# Side-chain changes in a minibinder against bacterial GMP synthase

The binder covers a surface of bacterial GMP synthase (glutamine-hydrolyzing) where a largely hydrophobic strand runs into a proline-bearing loop, beside a helix rich in charged side chains. It is a 70-residue minibinder that meets this surface with two helices. All structures and binding outcomes here are computed, with no experimental backing.

Target sequence: MKKEYCDLLRRADAIFIEELRKADLYDKVSQAFTVFLPVRSVGVMGDGRKYDWVVSLRAVETIDFMTAHWAHLPYDFLGRVSNRIINEVNGISRVVYDISGKPPATIEWE

Starting binder sequence: HLSPGERRRRIQREIRQARRFVSALFARAEAAYVEQLKPQGGAAIRALRRLFAEAFEVNMEVFAEIVRRQ

Predicted complex (target, then binder):
């Protein structure tokens, strides 16, 4: 189970990074990665069918040493990455993009 | 152009930042699913928490591997 999920995540991450490089966006973000989410699998495990997993894209830009915010990636780009991941990585059927900010009074100040 | 020490510190920083983000995301998501599972009992909740713990380890293992190869 764990190895299968690691392989899924590696493939999704490779697609995200490849597309960032092709769009000349790789150098505009300070961190970019995919997150495997163990969701929706809980709601559909009734018959032993292959589960419908979700990955989240996360990309941030650092404004200064202590402040980062989610990267404003073009919507066309996010759509293209999402479509590639869903079509090419067997077992992933949904991709989301995290737009959670880190306000100045958040974890990074603690 | 980074020295080995500077590269190691950058890798450690990136892993910490990703761990913090995934931990917060998983805690929020797990709490929401626990709420939905309460009518089904403690065994379902324990199974859900185990699933999130395993998924967290998957994420950290893969991320650390990828960032160390950069």
């Amino acid at each position: 189970m764990k190895k299968e999920y690691c392989d899924l995540l590696r493939r999704a991450d490779a697609i995200f990074i490849e597309e960032l490089r092709k769009a000349d966006l790789y150098d505009k973000v300070s961190q970019a990665f995919t997150v495997f989410l163990p969701v929706r699998s809980v709601g559909v495990m009734g018959d032993g069918r292959k589960y419908d997993w979700v990955v989240s894209l996360r990309a941030v830009e650092t404004i200064d040493f202590m402040t980062a915010h989610w990267a404003h990636l073009p919507y066309d780009f996010l759509g293209r990455v999402s479509n590639r991941i869903i079509n090419e990585v067997n077992g992933i059927s949904r991709v989301v993009y995290d737009i959670s900010g880190k306000p100045p009074a958040t974890i990074e100040w603690e | 152009h980074l020295s080995p020490g500077e590269r190691r510190r950058r890798i450690q920083r990136e892993i910490r930042q990703a761990r913090r983000f995934v931990s917060a995301l998983f805690a929020r998501a797990e709490a929401a699913y626990v709420e939905q599972l309460k009518p089904q009992g403690g065994a379902a909740i324990r199974a859900l928490r185990r699933l999130f713990a395993e998924a967290f380890e998957v994420n950290m293992e893969v991320f650390a591997e990828i960032v160390r190869r950069q």

Binder helix 1 lies across target Phe33, Val35 and Pro38. Helix 2 reaches from target Phe36 and Pro38 to the charged helix, which presents Lys2, Arg10 and Asp13. Each variant is built on the running best, initially the starting binder, and compared with it.

## N59Y/F63L

In helix 2, binder Asn59 rests against target Val35 and Phe36 and hydrogen-bonds to the Phe36 backbone, while Phe63 contacts target Phe33. Changing them to tyrosine and leucine is predicted to reduce binding greatly.

The variant has no reliably modelled position on the target. Tyrosine may be too large for a site so close to the strand, but its effect cannot be separated from that of Leu63. The starting binder remains the running best.

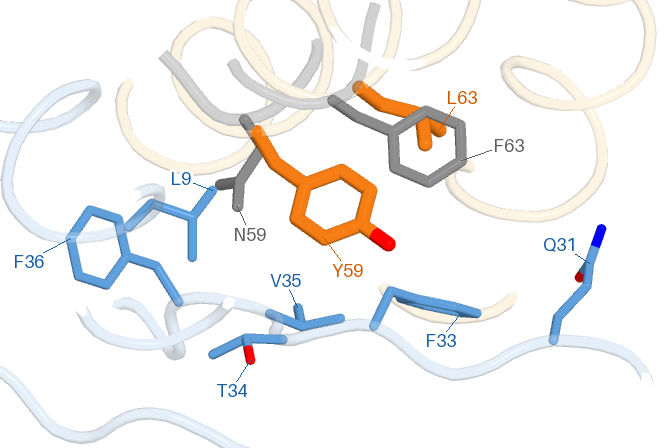
N59Y/F63L near target Phe33, Val35 and Phe36, with old side chains in gray, new ones in orange and target residues in blue. Each close-up shows one of several predicted models, with close polar atoms joined by dashes; the text follows the consensus of the predictions, so the two can differ.

## I66R

Binder Ile66, near the end of helix 2, sets a hydrophobic side chain against the acidic target Asp13. Arginine here probably brings a large gain in computed affinity.

Arg66 forms a salt bridge with target Asp13, lies along Ile17 and hydrogen-bonds to the backbone of Ala32. The gain likely comes from matching this mixed surface: the aliphatic stem supplies packing, and the charged tip satisfies polar groups that isoleucine cannot. I66R is carried forward.

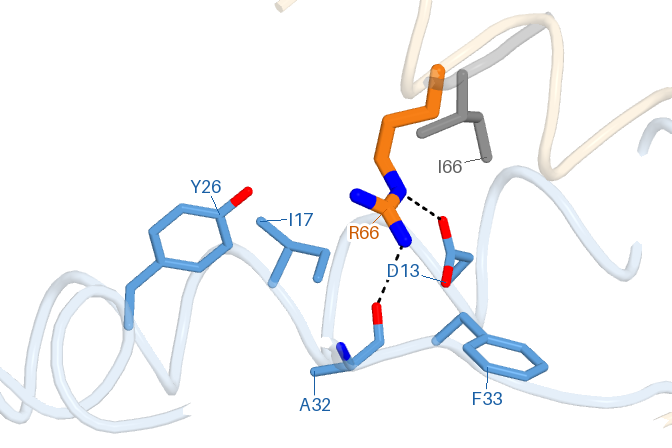
I66R with target Asp13, Ile17 and Ala32.

## A18Y

Binder Ala18 in helix 1 sits against target Phe33. Introduced into this binder, A18Y is a neutral change for predicted binding.

Tyr18 keeps that contact, reaches target Val35 and hydrogen-bonds to the Thr34 backbone, while binder Phe63 loses touch with target Gln31. There is evidently room for a ring, though the added contacts yield no net benefit. The change is not kept.

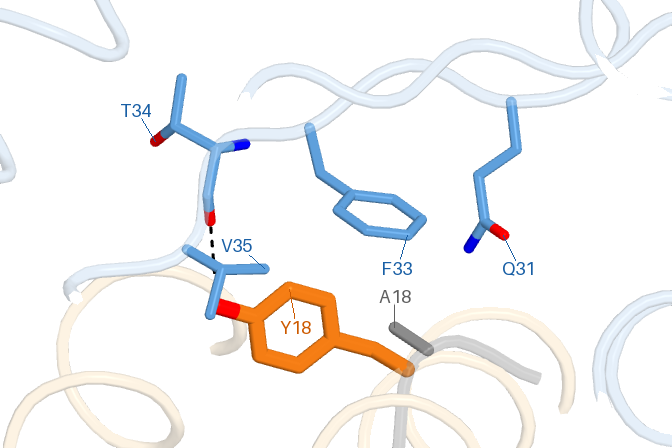
A18Y beside target Phe33, Thr34 and Val35.

## N59H

Histidine replaces binder Asn59, which contacts target Val35 and Phe36 and bonds to the latter's backbone. Carrying N59H, the design is expected to bind far more weakly than the running best.

His59 retains these interactions and adds target Leu9, so its own contacts do not explain the loss. Elsewhere the interface shifts: binder Phe26, Ala55 and Val62 lose target Pro38, Phe36 and Cys6, respectively, and contacts appear with target Leu37 and Val42. The larger ring may force both helices to sit differently. Asn59 stays.

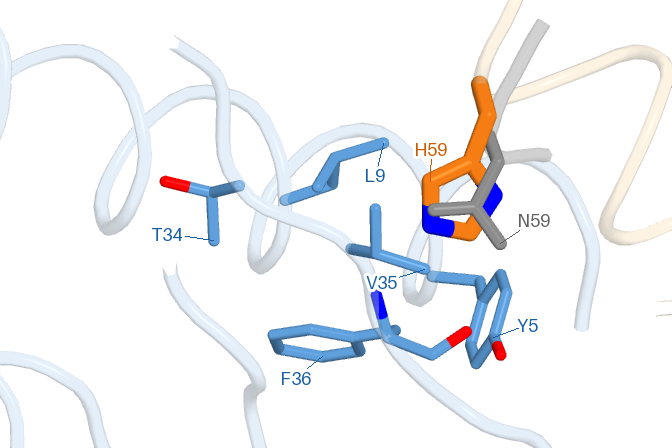
N59H among target Leu9, Val35 and Phe36.

## Q70M

Binder Gln70, the C-terminal residue, hydrogen-bonds to target Tyr26. In the prediction, the Q70M variant looks like neither a better nor a worse binder than the running best.

Methionine trades the hydrogen bond for nonpolar contact with the same tyrosine. At a presumably mobile chain end, neither interaction may count for much. Gln70 is retained.

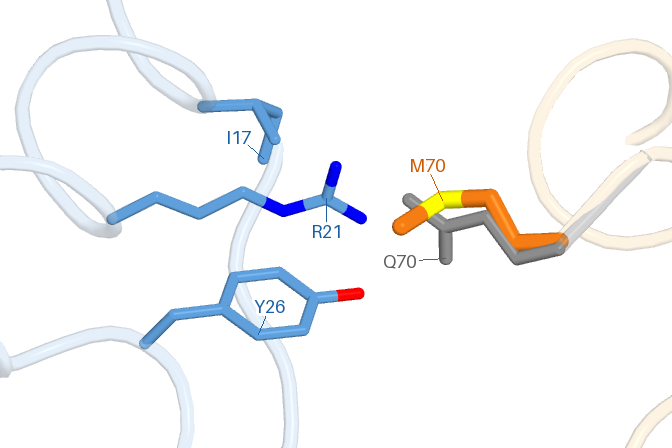
Q70M with target Ile17, Arg21 and Tyr26.

## R20V/E54D

Binder Arg20 in helix 1 has no lasting contact with the target, and Glu54 in helix 2 touches target Met1. With R20V/E54D, predicted affinity is similar to that of the running best.

Val20 only grazes target Pro103 and Pro104, while Asp54 preserves both the negative charge and the Met1 contact. The interface is nearly unaltered, which probably accounts for the result. Neither change is adopted.

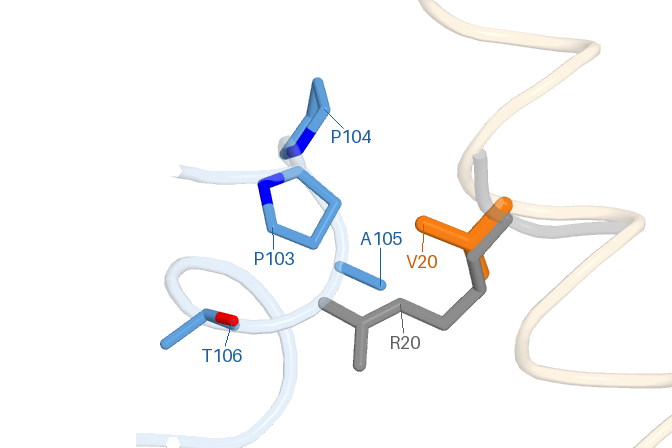
R20V near target Pro103 and Pro104.

## R20A

Binder Arg20, which has no stable partner on the target, is shortened to alanine. The prediction is that this does essentially nothing to binding.

Ala20 does not engage the target either. Together with the valine variant, this suggests that neither length nor charge matters much here. The running best is unchanged.

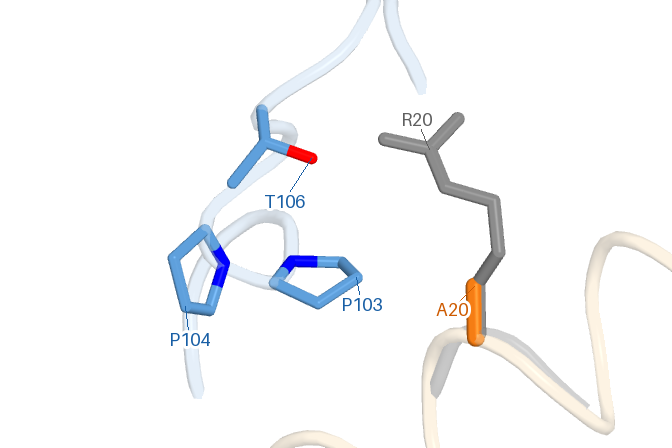
R20A near target Pro103, Pro104 and Thr106.

## F52L/R66P

In helix 2, binder Phe52 leans on target Pro38, and Arg66 engages target Asp13, Ile17 and the Ala32 backbone. F52L/R66P probably causes a large loss in modelled affinity.

Leu52 scarcely reaches Pro38, and Pro66 holds no contact. Binder Arg68 takes over the salt bridge and backbone bond, while binder Phe21 and Tyr33 lose target Asp98 and Val39. Proline lacks an amide hydrogen and may distort the helix end as well as removing the arginine, although the smaller Leu52 could share the blame. Both changes are dropped.

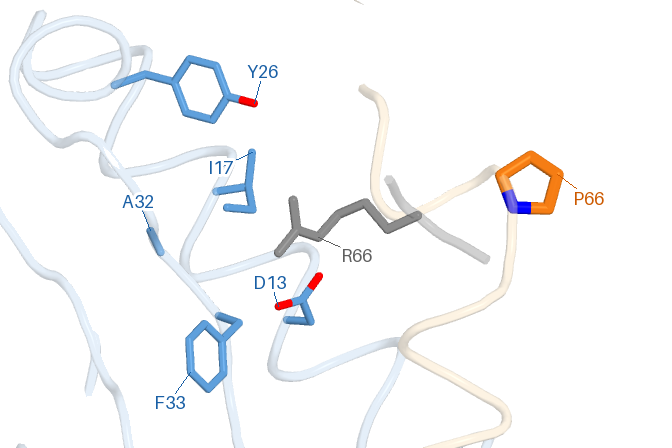
R66P with target Asp13, Ile17 and Ala32.

## N59W/F63E

Binder Asn59 bonds to the backbone of target Phe36, and Phe63 lies against target Gln31 and Phe33. Introducing tryptophan and glutamate, respectively, is a severe setback for predicted binding.

No dependable bound arrangement emerges, so new contacts cannot be assigned. Tryptophan plausibly crowds the strand, and glutamate would put a charge beside an aromatic surface. Either could be responsible, and neither is kept.

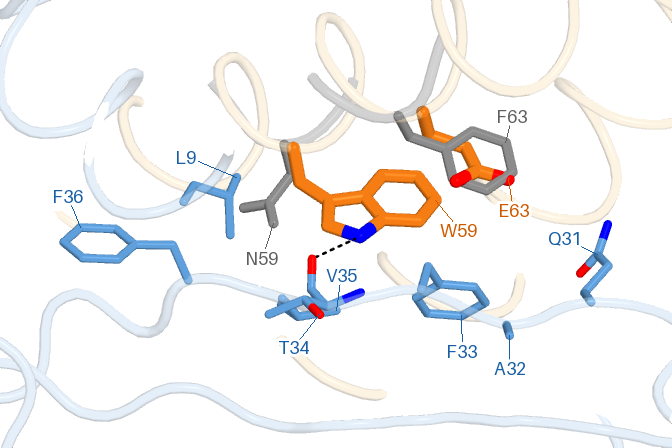
N59W/F63E along target Gln31, Phe33, Val35 and Phe36.

## F21Y/A55I

Binder Phe21 in helix 1 contacts target Phe33, Arg58 and Asp98, while Ala55 in helix 2 meets target Phe36 and Pro38. Carrying F21Y/A55I, the design is predicted to be a stronger binder than the running best.

Tyr21 keeps the ring's contacts and adds a hydrogen bond to target Asp98. Ile55 extends to target Tyr5, as does binder Glu54, although binder Leu51 and Phe63 lose target Pro38 and Gln31. A hydroxyl paired with a carboxylate and fuller hydrophobic packing are both plausible contributors, and neither is tested alone. The pair is carried forward.

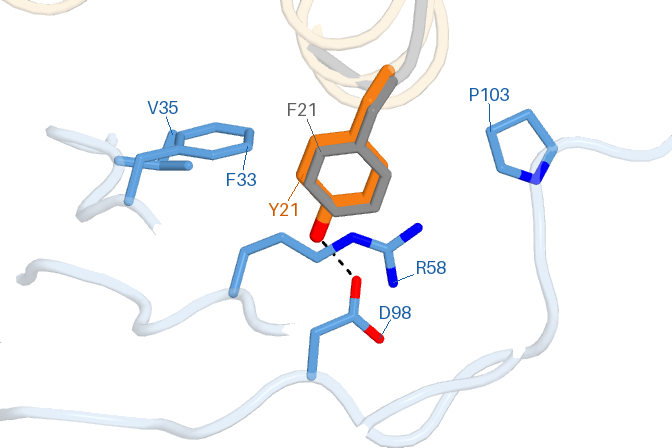
F21Y with target Phe33, Arg58 and Asp98.

## R8E

Binder Arg8 lies early in helix 1, away from the target. The R8E variant looks no better and no worse than the running best in computed binding.

Glu8 is also out of contact, so the reversed charge is probably too distant to matter. Arg8 stays.

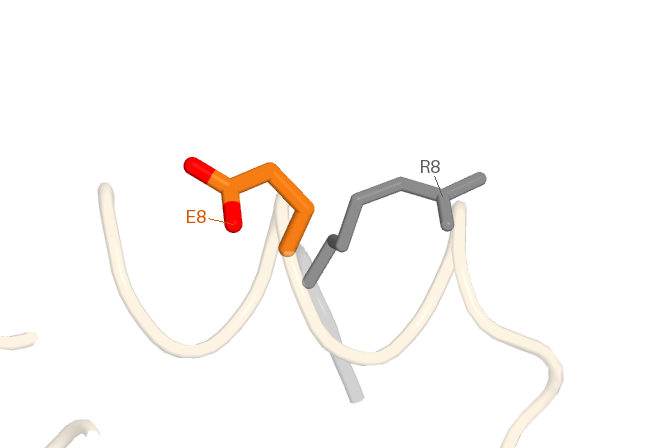
R8E, with no target residue close enough to be drawn.

## Y33S/F63I

Binder Tyr33 in helix 1 now only brushes target Val39, while binder Phe63 rests on target Phe33. For Y33S/F63I, predicted affinity is lower than that of the running best.

Neither Ser33 nor Ile63 maintains a contact. Binder Arg66 loses its packing against target Asp13 and Ile17, and Glu54 its bond to the target Lys2 backbone, while binder Leu51 and Ile55 pick up target Trp53. Removing the ring at position 63 may let helix 2 shift, but a contribution from Ser33 cannot be excluded. The variant is set aside.

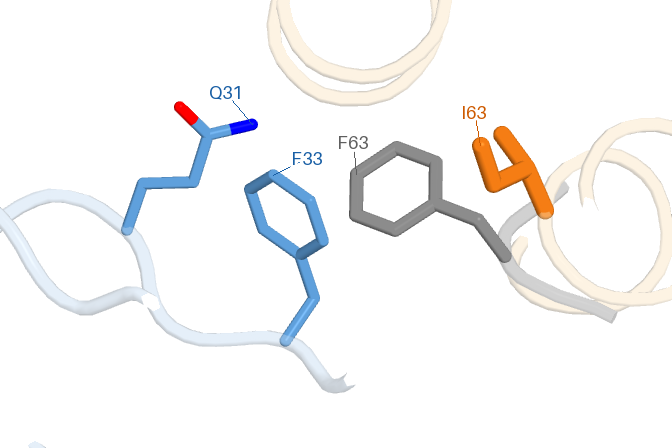
F63I beside target Gln31 and Phe33.

## A29M/Y33R

Binder Ala29 makes no persistent contact, and Tyr33, a turn farther along helix 1, skims target Val39. The computed result for A29M/Y33R is a probable gain in affinity.

Met29 settles against target Pro38, and Arg33 hydrogen-bonds to that proline's backbone. Long, flexible side chains seem to suit this loop, which offers both a nonpolar ring and a carbonyl acceptor. Their separate contributions are unknown, and both enter the running best.

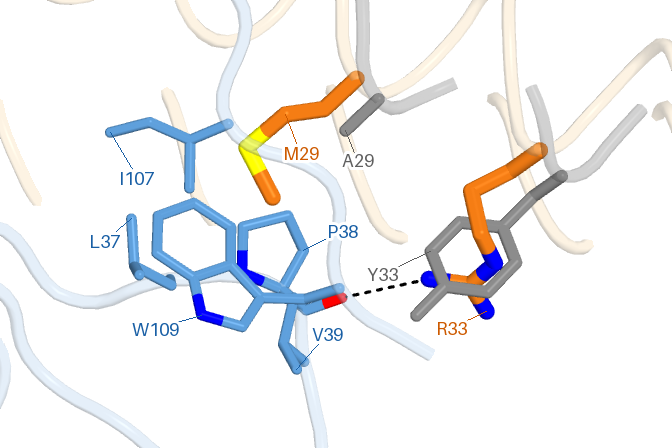
A29M/Y33R at target Leu37, Pro38 and Val39.

## A18Y/R28Y

In helix 1, binder Ala18 touches target Phe33, and Arg28 lies against target Pro103 and Pro104. Introducing tyrosine at both positions is neutral for predicted binding.

Tyr18 again adds target Val35 and a bond to the Thr34 backbone, whereas Tyr28 leaves the prolines and binder Val22 loses target Phe33. Since A18Y alone is also neutral in an earlier background, the proline contacts are probably minor. Neither change is retained.

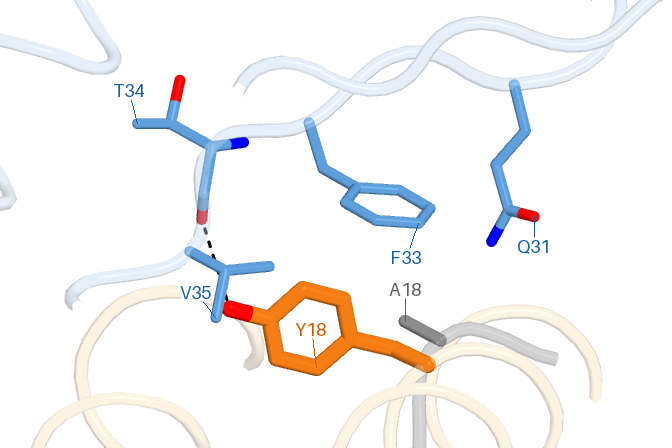
A18Y with target Gln31, Phe33, Thr34 and Val35.

## E61R

Binder Glu61 in helix 2 forms salt bridges with target Lys2 and Arg10. Carrying E61R, the design is expected to bind about as well as the running best.

Arg61 gives up both bridges and puts a positive charge near target Lys2, so the contacts do not explain the tolerance. Solvent may screen these charges, and binder Glu57 and Glu65 offer the same target residues other partners. Glu61 stays.

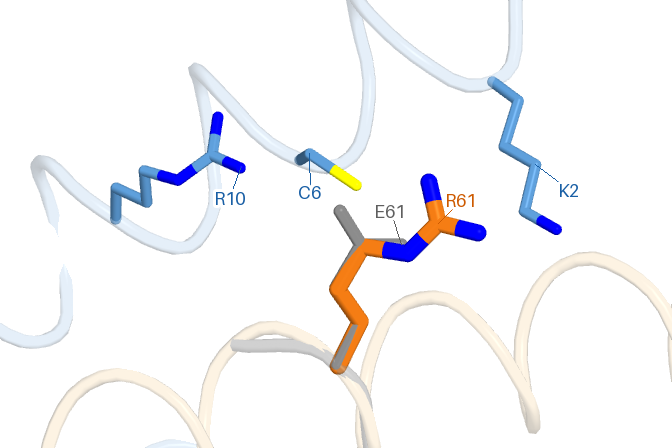
E61R facing target Lys2, Cys6 and Arg10.

## R8E/A32E

Binder Arg8 and Ala32, both in helix 1, have no regular contact with the target. As modelled, the R8E/A32E variant looks like neither a stronger nor a weaker binder than the running best.

Neither glutamate finds a partner, although binder Gln17 now touches target Gln31. Added negative charge seems to be tolerated outside the interface. The changes are not carried forward.

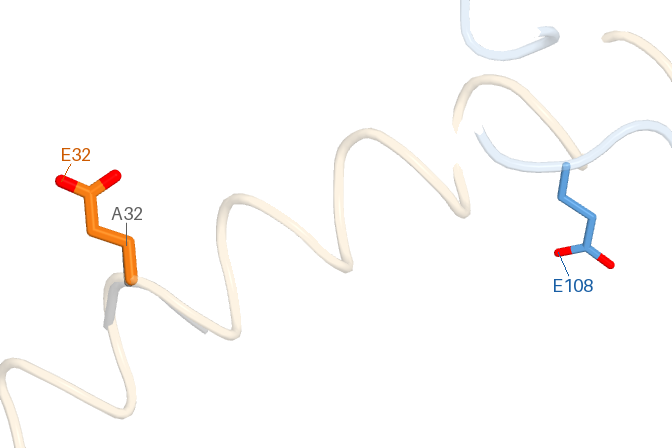
A32E with target Glu108.

## V58W/N59W

Binder Val58 nestles among target Lys2, Tyr5 and Cys6, and its neighbor Asn59 meets target Val35 and Phe36. With tryptophan at both positions, predicted affinity is far lower than that of the running best.

The binder cannot be placed on the target with confidence. Two adjacent indole rings probably overfill the space between the target's helix and strand. Every other variant at position 59 also fares badly, so this says little about Trp58 itself. Both original residues stay.

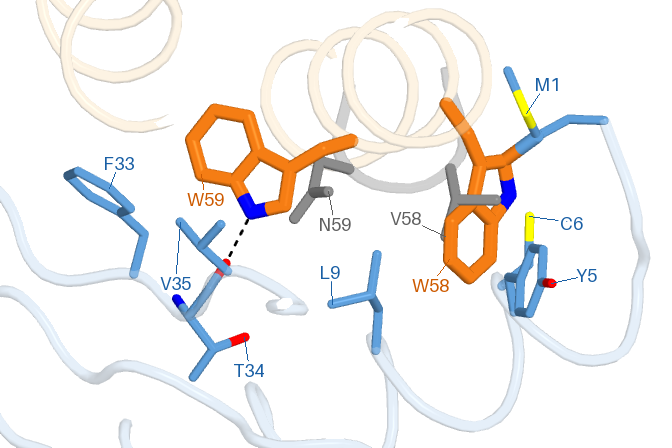
V58W/N59W near target Tyr5, Cys6, Leu9 and Val35.

## A18H

Histidine replaces binder Ala18, which abuts target Phe33. The predicted effect on binding is negligible.

His18 keeps that contact, while binder Val22 loses target Phe33 and binder Val58 gains target Leu9. As with tyrosine, the position appears open enough to accept a ring without profiting from it. Ala18 is retained.

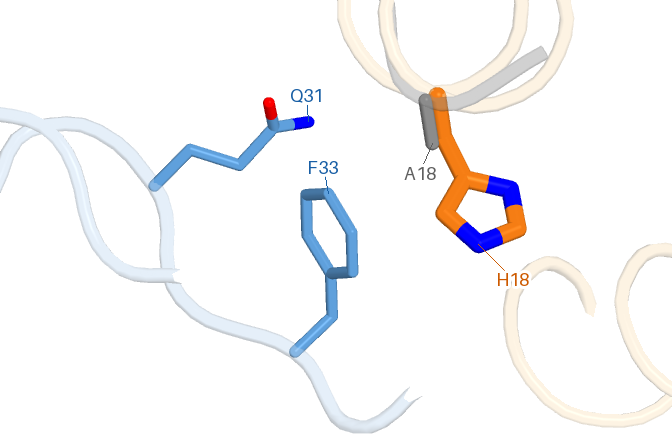
A18H beside target Gln31 and Phe33.

## The best design and what the target favors

The overall best design carries F21Y/A29M/Y33R/A55I/I66R. Its predicted binding is far better than that of the starting binder, and its interface is modelled with confidence.

Final binder sequence: HLSPGERRRRIQREIRQARRYVSALFARMEAARVEQLKPQGGAAIRALRRLFAEIFEVNMEVFAERVRRQ

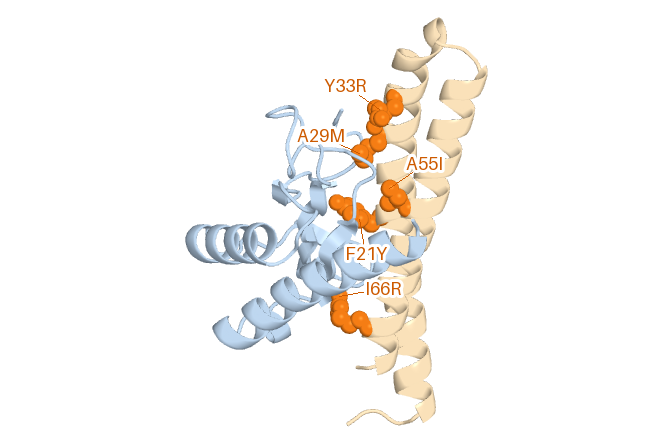
The whole final complex, with the target in pale blue, the binder in pale orange and side chains that differ from the start as orange spheres.

The predictions favor a hydrophobic center over target Phe33, Val35, Phe36 and Pro38, secured by well-placed polar groups. The clearest evidence, from single changes, supports a compact asparagine at binder position 59, bonded to the target Phe36 backbone, and arginine at 66, paired with target Asp13.

Paired changes support tyrosine at binder position 21, reaching target Asp98, together with isoleucine at 55 against target Tyr5, Phe36 and Pro38. They also support methionine at 29 together with arginine at 33, around target Pro38. Binder Phe63 is best left aromatic, though it is never changed alone. Binder positions 8, 18, 20, 28, 32, 54, 61 and 70 accept the replacements tried without evident benefit, even where these add contacts.

The predictions argue against bulky rings at binder position 59, even one that preserves the hydrogen bond, and, less directly, against proline at 66 or loss of the ring at 63.